# Side-chain substitutions in a minibinder against a thioesterase

The target is a thioesterase from Streptosporangium carneum.

Target sequence: MSDTRRHVFLRAVRFADVDSQGHVNNVRFFDYLEDARLEMFHLDLHREGETPFSGLVVARHEIDYRRPLTFRADPVRVESWVTEIKPVKFTLGYEIRDDETTFVRARSVLVAYNVERATPRRLEQHELDYLGRFLIAA

Starting binder sequence: QFLTVGQIRPPFKSFEELEEFLRRENPRLRRRALRFARRRGMDPDDFLDAFNVAYTLHRGDREALFRSMDRFIEDN

Predicted structure:
Amino acid sequence: MSDTRRHVFLRAVRFADVDSQGHVNNVRFFDYLEDARLEMFHLDLHREGETPFSGLVVARHEIDYRRPLTFRADPVRVESWVTEIKPVKFTLGYEIRDDETTFVRARSVLVAYNVERATPRRLEQHELDYLGRFLIAA
Amino acid sequence: QFLTVGQIRPPFKSFEELEEFLRRENPRLRRRALRFARRRGMDPDDFLDAFNVAYTLHRGDREALFRSMDRFIEDN
Repeated sequence: MSDTRRHVFLRAVRFADVDSQGHVNNVRFFDYLEDARLEMFHLDLHREGETPFSGLVVARHEIDYRRPLTFRADPVRVESWVTEIKPVKFTLGYEIRDDETTFVRARSVLVAYNVERATPRRLEQHELDYLGRFLIAA
Repeated sequence: QFLTVGQIRPPFKSFEELEEFLRRENPRLRRRALRFARRRGMDPDDFLDAFNVAYTLHRGDREALFRSMDRFIEDN
């Protein structure tokens, strides 16, 4: 299935990510997810000449470690999609994978935040429109 | 770019837990939160997630936390 609704970020597996047992340390996967969010909500939008999201804060993570990820030359894909959009928050689903294996499955709830006022805020229309591009309803 | 703060373990696990905290610490905000959570397009979990974010970002500064949530309610 071509999943054009999923955002895809290619992430190198760095030797520094790997523990003494030859596997990516479980804590390191949060960095992979964060890098994917930076790409999806800031860098990609900037490259498109659009307004990046100005403030997002993760309210919750859930992460399932499905298979060990070992050091490798080929990057893994961090695939991200939107499962739910609410007035002040949205939910992301993630898979860290290659063509054969899902190593990690995760979910995050993100809250829109106004940095200047130091308070949560409503999502703006341009943000809702962007999230809709990746919406895969459960 | 805005820094994303991860909450593996949110400060409050449910709206009921948050409501109990507010009953002791800020009864006025508790009442405002209950009214806010009944508004169209909002539910208790939306307020809970916003509150957990504010709680974490203000790192135990109760006055700043409560001001932030009063502003959130007022703005939305």

All structures and binding effects described here are inferred by computation rather than observed in experiment.

(1) The first mutant carries H58L, in the binder's third helix. H58 rests against target A118 and hydrogen-bonds to its backbone. The predicted binding call is improved relative to the starting design. L58 only grazes target Y113 and A118, and binder S68 loses a hydrogen bond to target T119, so the contacts do not explain the gain. Leucine may help by stabilizing the helix. This mutant becomes the parent sequence, the basis for further substitution and comparison.

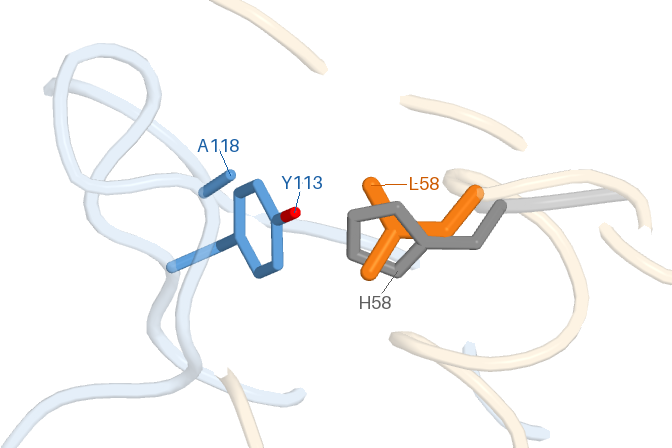
H58L beside target Y113 and A118, with the old side chain in gray, the new one in orange and target residues in blue. Each close-up shows one of several predicted models, with close polar atoms joined by dashes; the text follows the consensus of the predictions, so the two can differ.

(2) D75E lengthens an acidic side chain in the binder's fourth helix, where D75 forms a salt bridge with target R117. By the model's reckoning, the mutant binds about as well as the parent sequence. E75 makes the same bridge, suggesting that a flexible arginine can meet either length of acid. The parent keeps D75.

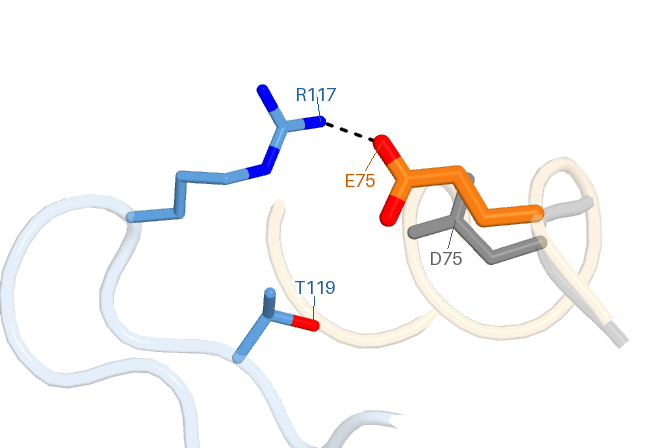
D75E with target R117 and T119.

(3) L58P places proline in the third helix, where the binder's leucine lightly touches target Y113 and A118. This mutant is predicted to fall far short of the parent sequence in binding the target. P58 has no lasting contact with the target. Proline lacks the amide hydrogen used in helical hydrogen bonds and restricts the backbone, so it probably distorts this end of the helix. Leucine stays.

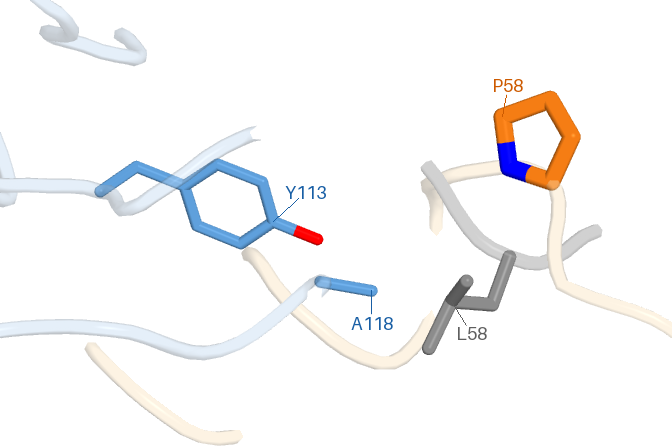
L58P with target Y113 and A118.

(4) F72P replaces an aromatic residue in the binder's fourth helix that lies against target V88 and P120. The binder with F72P is expected to underperform the parent sequence by a wide margin. The model cannot place it on the target with confidence, so no new contacts can be assigned. Both the loss of a broad nonpolar surface and disruption of the helix are plausible causes, and this mutant cannot separate them. F72 is retained.

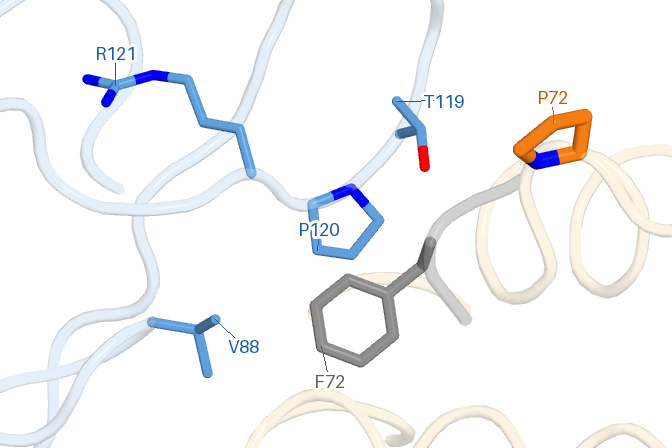
F72P laid onto the earlier design's pose, with target V88, T119, P120 and R121.

(5) N76E alters the binder's last residue, which touches and hydrogen-bonds to target R122. With N76E installed, the binder is predicted to be roughly equivalent to the parent sequence. E76 forms a salt bridge with the same arginine. At a chain end, where water probably competes for both partners, an ion pair may be worth little more than a neutral hydrogen bond. The substitution is not adopted.

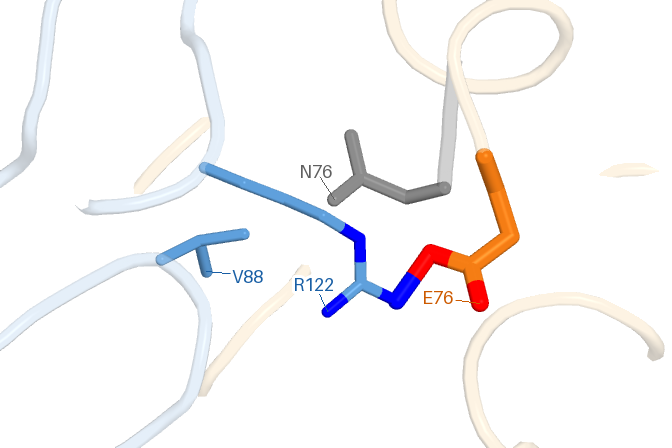
N76E with target V88 and R122.

(6) L58F puts an aromatic ring in place of the binder leucine that skims target Y113 and A118. The computed binding call is weakened relative to the parent sequence. F58 settles against A118, and the fourth helix gains contacts with target T119 and R117. However, the salt bridges from binder D46 to target K86 and from binder D49 to target R60 disappear, as does the contact of binder V53 with Y113. Accommodating the ring may displace the rest of the third helix. The parent is unchanged.

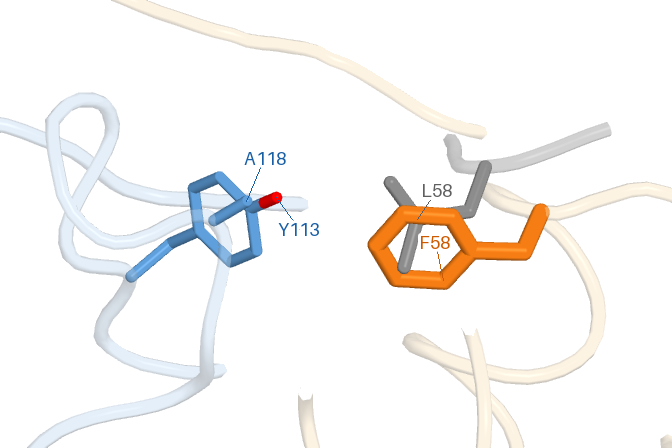
L58F with target Y113 and A118.

(7) L58V shortens the same binder side chain, at the fringe of target Y113 and A118. In the model's estimate, this mutant is a weaker binder than the parent sequence. V58 makes no steady contact with the target, while binder M42 leaves target P87 and binder N76 loses its hydrogen bond to target R122. Valine branches at the beta carbon and suits helices less well than leucine, so hydrophobicity alone appears insufficient here. L58 remains.

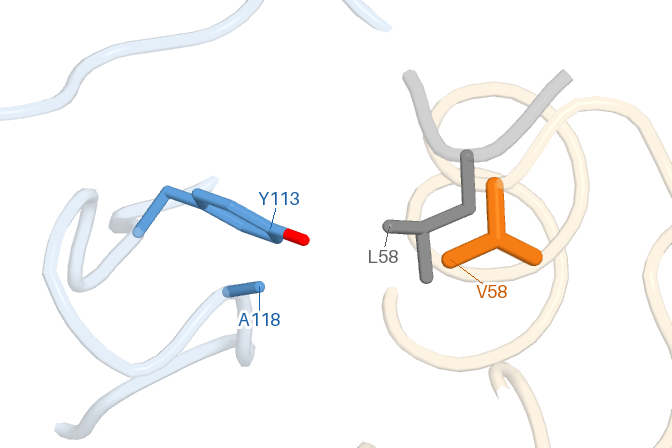
L58V with target Y113 and A118.

(8) F2L removes a ring from the binder's N-terminal strand. In the parent sequence F2 lies against target L38, F41, H42 and F53, although the starting model places it by target S54, G55 and L56. The mutant is modelled as binding much less well than the parent. L2 merely brushes target L56, and distant contacts with target T119, P120 and R122 are lost. The larger, flatter phenylalanine may anchor the strand on a mostly nonpolar patch, though its exact seat is uncertain. F2 is kept.

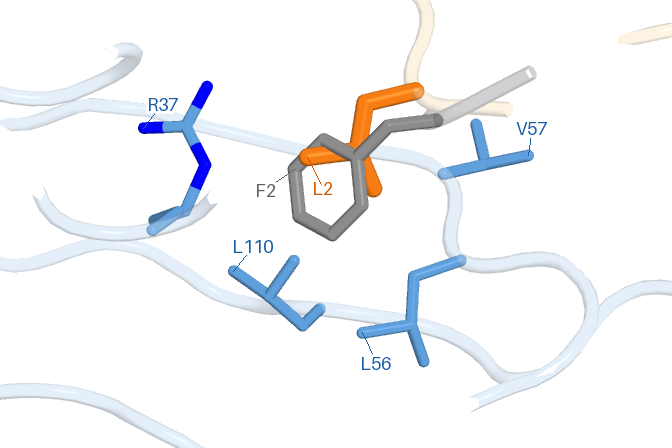
F2L with the old binder laid onto the new pose, showing target R37, L56, V57 and L110.

(9) L3I changes the next residue of that strand. Binder L3 makes a backbone-to-backbone hydrogen bond with target L56 and touches target V57 and V115. The binder with L3I is predicted to roughly match the parent sequence. I3 rests against L56 without the leucine's other contacts, which suggests that either aliphatic shape serves and that this particular backbone pairing is dispensable. The parent retains L3.

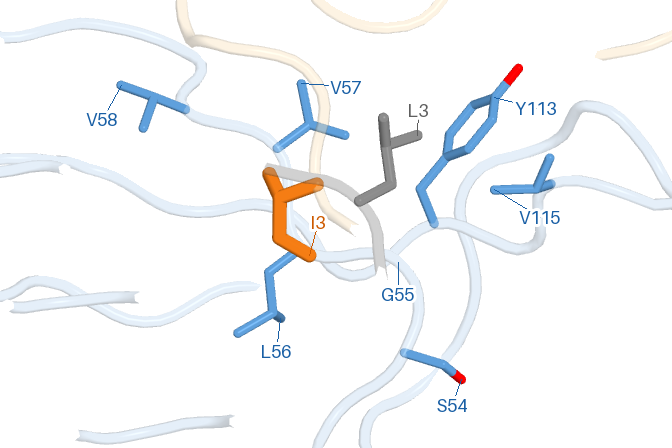
L3I with target S54, G55, L56, V57, V58, Y113 and V115.

(10) A50G deletes the methyl group through which this residue of the binder's third helix meets target P120. With A50G in place, computed binding is about equal to that of the parent sequence. G50 has only glancing contact with target V111 and P120. Binder A54 and M69 also leave P120, but binder F51 moves against it and binder M42 reaches target V88. This redistribution may offset the missing methyl. The substitution is not carried forward.

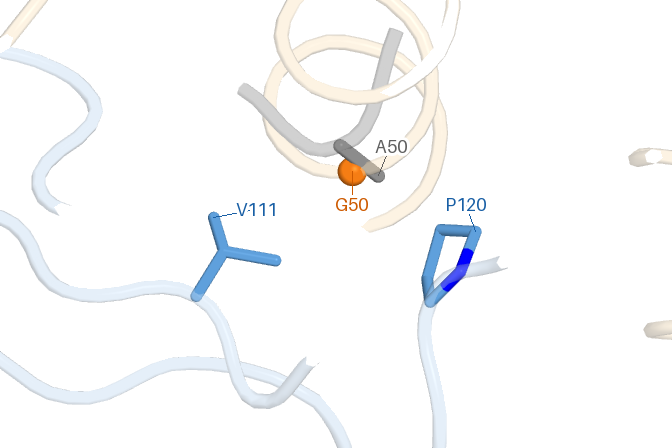
A50G with target V111 and P120.

(11) Q7R introduces a positive charge in a binder loop, where Q7 touches target A59 and hydrogen-bonds to its backbone. The predicted call is poorer binding than the parent sequence. R7 finds no persistent partner on the target. The glutamine amide probably fits the edge of this target strand better than a longer, charged group, and nearby target R60 may add repulsion. Q7 stays.

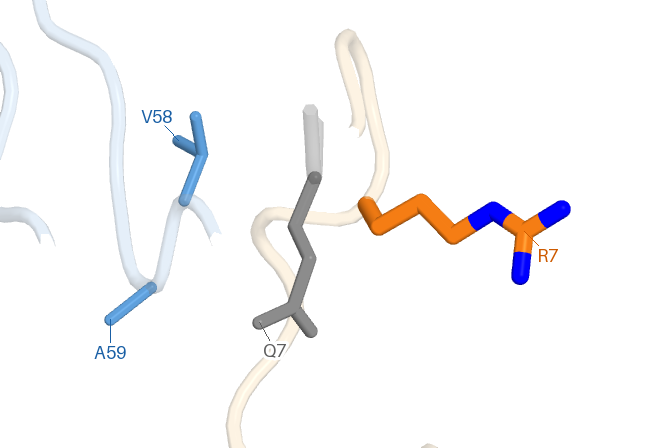
Q7R with target V58 and A59.

(12) D49E extends an acid in the binder's third helix. D49 lies against target A59 and K89 and forms salt bridges with target R60 and K89. By the model's reckoning, the mutant binds more weakly than the parent sequence. E49 keeps its hold on K89 but loses A59 and R60, while binder F72 gains a contact with target R121. Unlike position 75, this site seems to demand a particular length, with the shorter aspartate holding its charge within reach of both basic groups. D49 is retained.

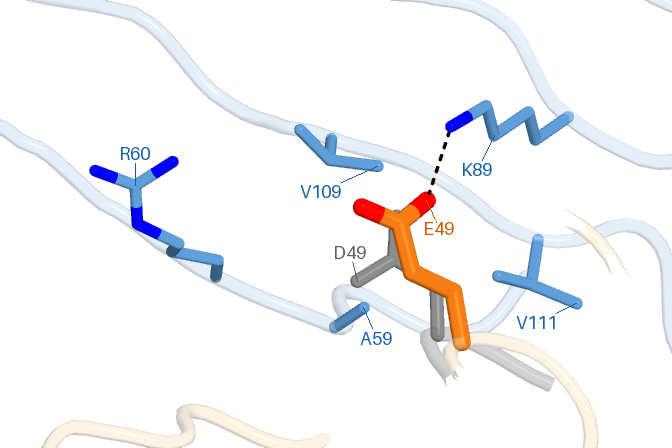
D49E with target A59, R60, K89, V109 and V111.

(13) S68T adds a methyl group in the binder's fourth helix. S68 hydrogen-bonds to the backbone of target A118, touches target T119, and bonds to that threonine through its own backbone. This mutant is expected to trail the parent sequence in binding the target. T68 still touches T119, but the hydrogen bonds are gone, along with that from binder R71 to the backbone of target R117. The extra branch probably prevents the close approach these bonds require. Serine is kept.

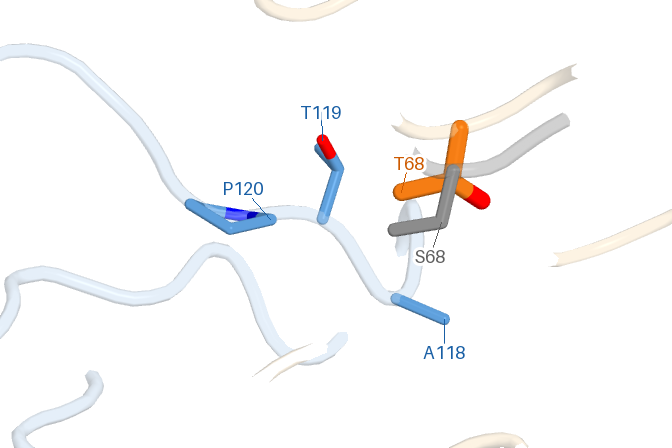
S68T with target A118, T119 and P120.

(14) D43N neutralizes a binder loop residue that forms a salt bridge with target K86. The binder with D43N is predicted to underperform the parent sequence. N43 makes only marginal contact with the lysine, and a new contact between binder V5 and target V57 does not make up the difference. Since asparagine is nearly the same size and shape as aspartate, the lost charge is the likely cause. The parent keeps D43.

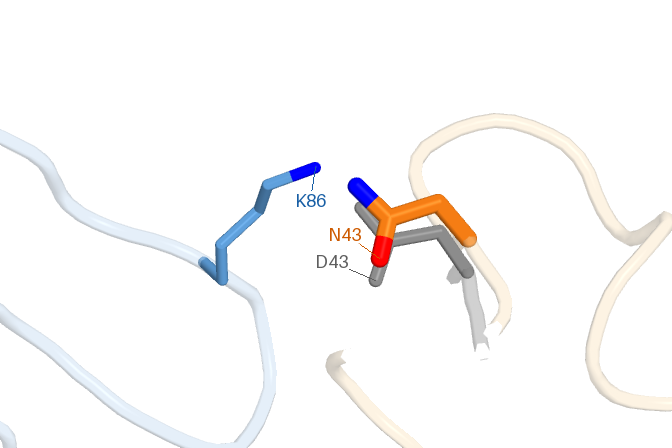
D43N with target K86.

(15) L58Y offers a ring and a hydroxyl group where the binder's leucine just reaches target Y113 and A118. With L58Y installed, the binder is computed to be greatly inferior to the parent sequence. Y58 lies against A118 and hydrogen-bonds to its backbone and to Y113, and the fourth helix and C-terminus gain hydrogen bonds too. Yet binder D46 loses its bridge to target K86, binder V53 leaves Y113, and binder A54 leaves target P120. As with phenylalanine, local gains seem to come at the expense of the third helix's seating. Leucine remains.

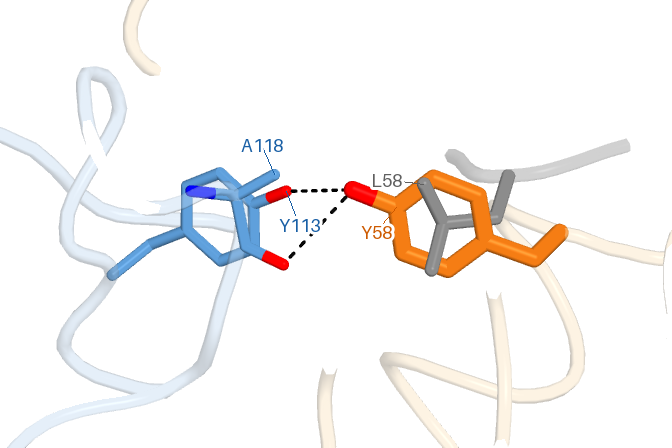
L58Y with target Y113 and A118.

(16) M42I replaces a flexible methionine in the binder loop before the third helix, where it touches target P87. The predicted binding call is greatly improved relative to the parent sequence. I42 rests against target V88, and the whole pose shifts. Binder R40 gains a backbone-mediated hydrogen bond with target R122, despite their like charges, and binder F51 meets target P120. Some contacts of binder S68, M69 and N76 are lost. The stiffer, branched isoleucine may steady the loop in a better arrangement. The V88 and P120 contacts are unlikely to be the whole explanation, since A50G gains similar ones without predicted benefit. M42I is adopted.

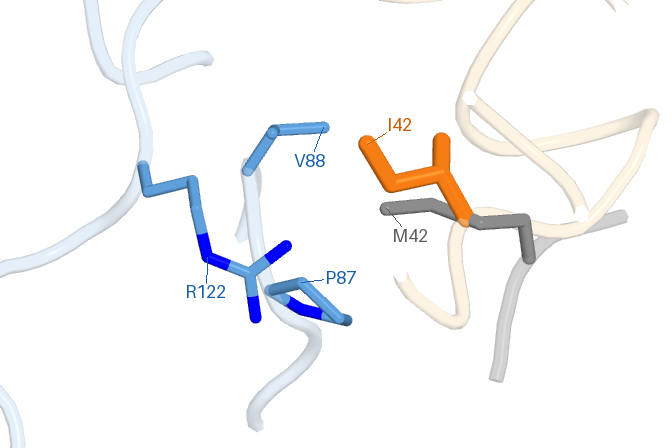
M42I with target P87, V88 and R122.

The best design overall combines H58L and M42I. It is predicted to bind far better than the starting design, and its interface is modelled with confidence.

Final binder sequence: QFLTVGQIRPPFKSFEELEEFLRRENPRLRRRALRFARRRGIDPDDFLDAFNVAYTLLRGDREALFRSMDRFIEDN

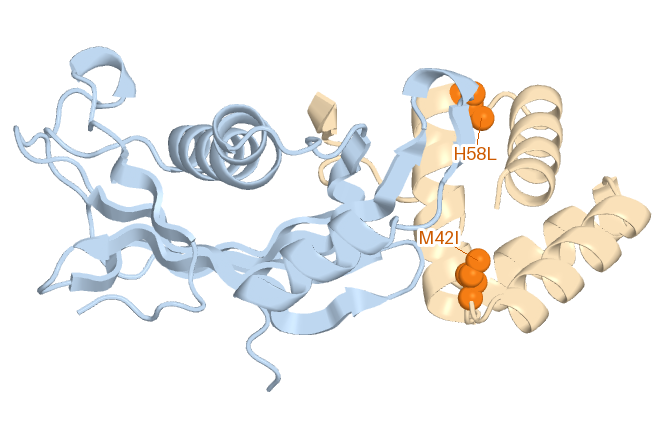
The final complex, with the target in pale blue, the binder in pale orange and the side chains that differ from the start as orange spheres.

Against this target, the predictions favor acidic groups facing the basic patch of K86, K89 and R60. Binder position 43 needs its charge, and position 49 prefers aspartate to glutamate. D46 joins the same network but was not itself varied. Pairings with target R117 and R122 are more forgiving, accepting either acid at binder position 75 and asparagine or glutamate at 76.

The nonpolar surface formed by target V57, V88, V111, Y113 and P120 is met by binder I42, F72 and the third helix, including the untested F51, V53, A54 and L57. The predictions favor isoleucine over methionine at 42 and a small, unbranched serine at 68, close to the backbone of target A118. At 58 they favor leucine, which is helix-friendly and modest in bulk, even though aromatic residues touch the target more. They also favor keeping F2 and Q7, although neither is among the final model's interface contacts, while position 3 tolerates isoleucine and position 50 glycine. The substitutions to avoid are proline at 58 or 72, rings or valine at 58, threonine at 68, leucine at 2, arginine at 7, and those that loosen the salt bridges to the basic patch.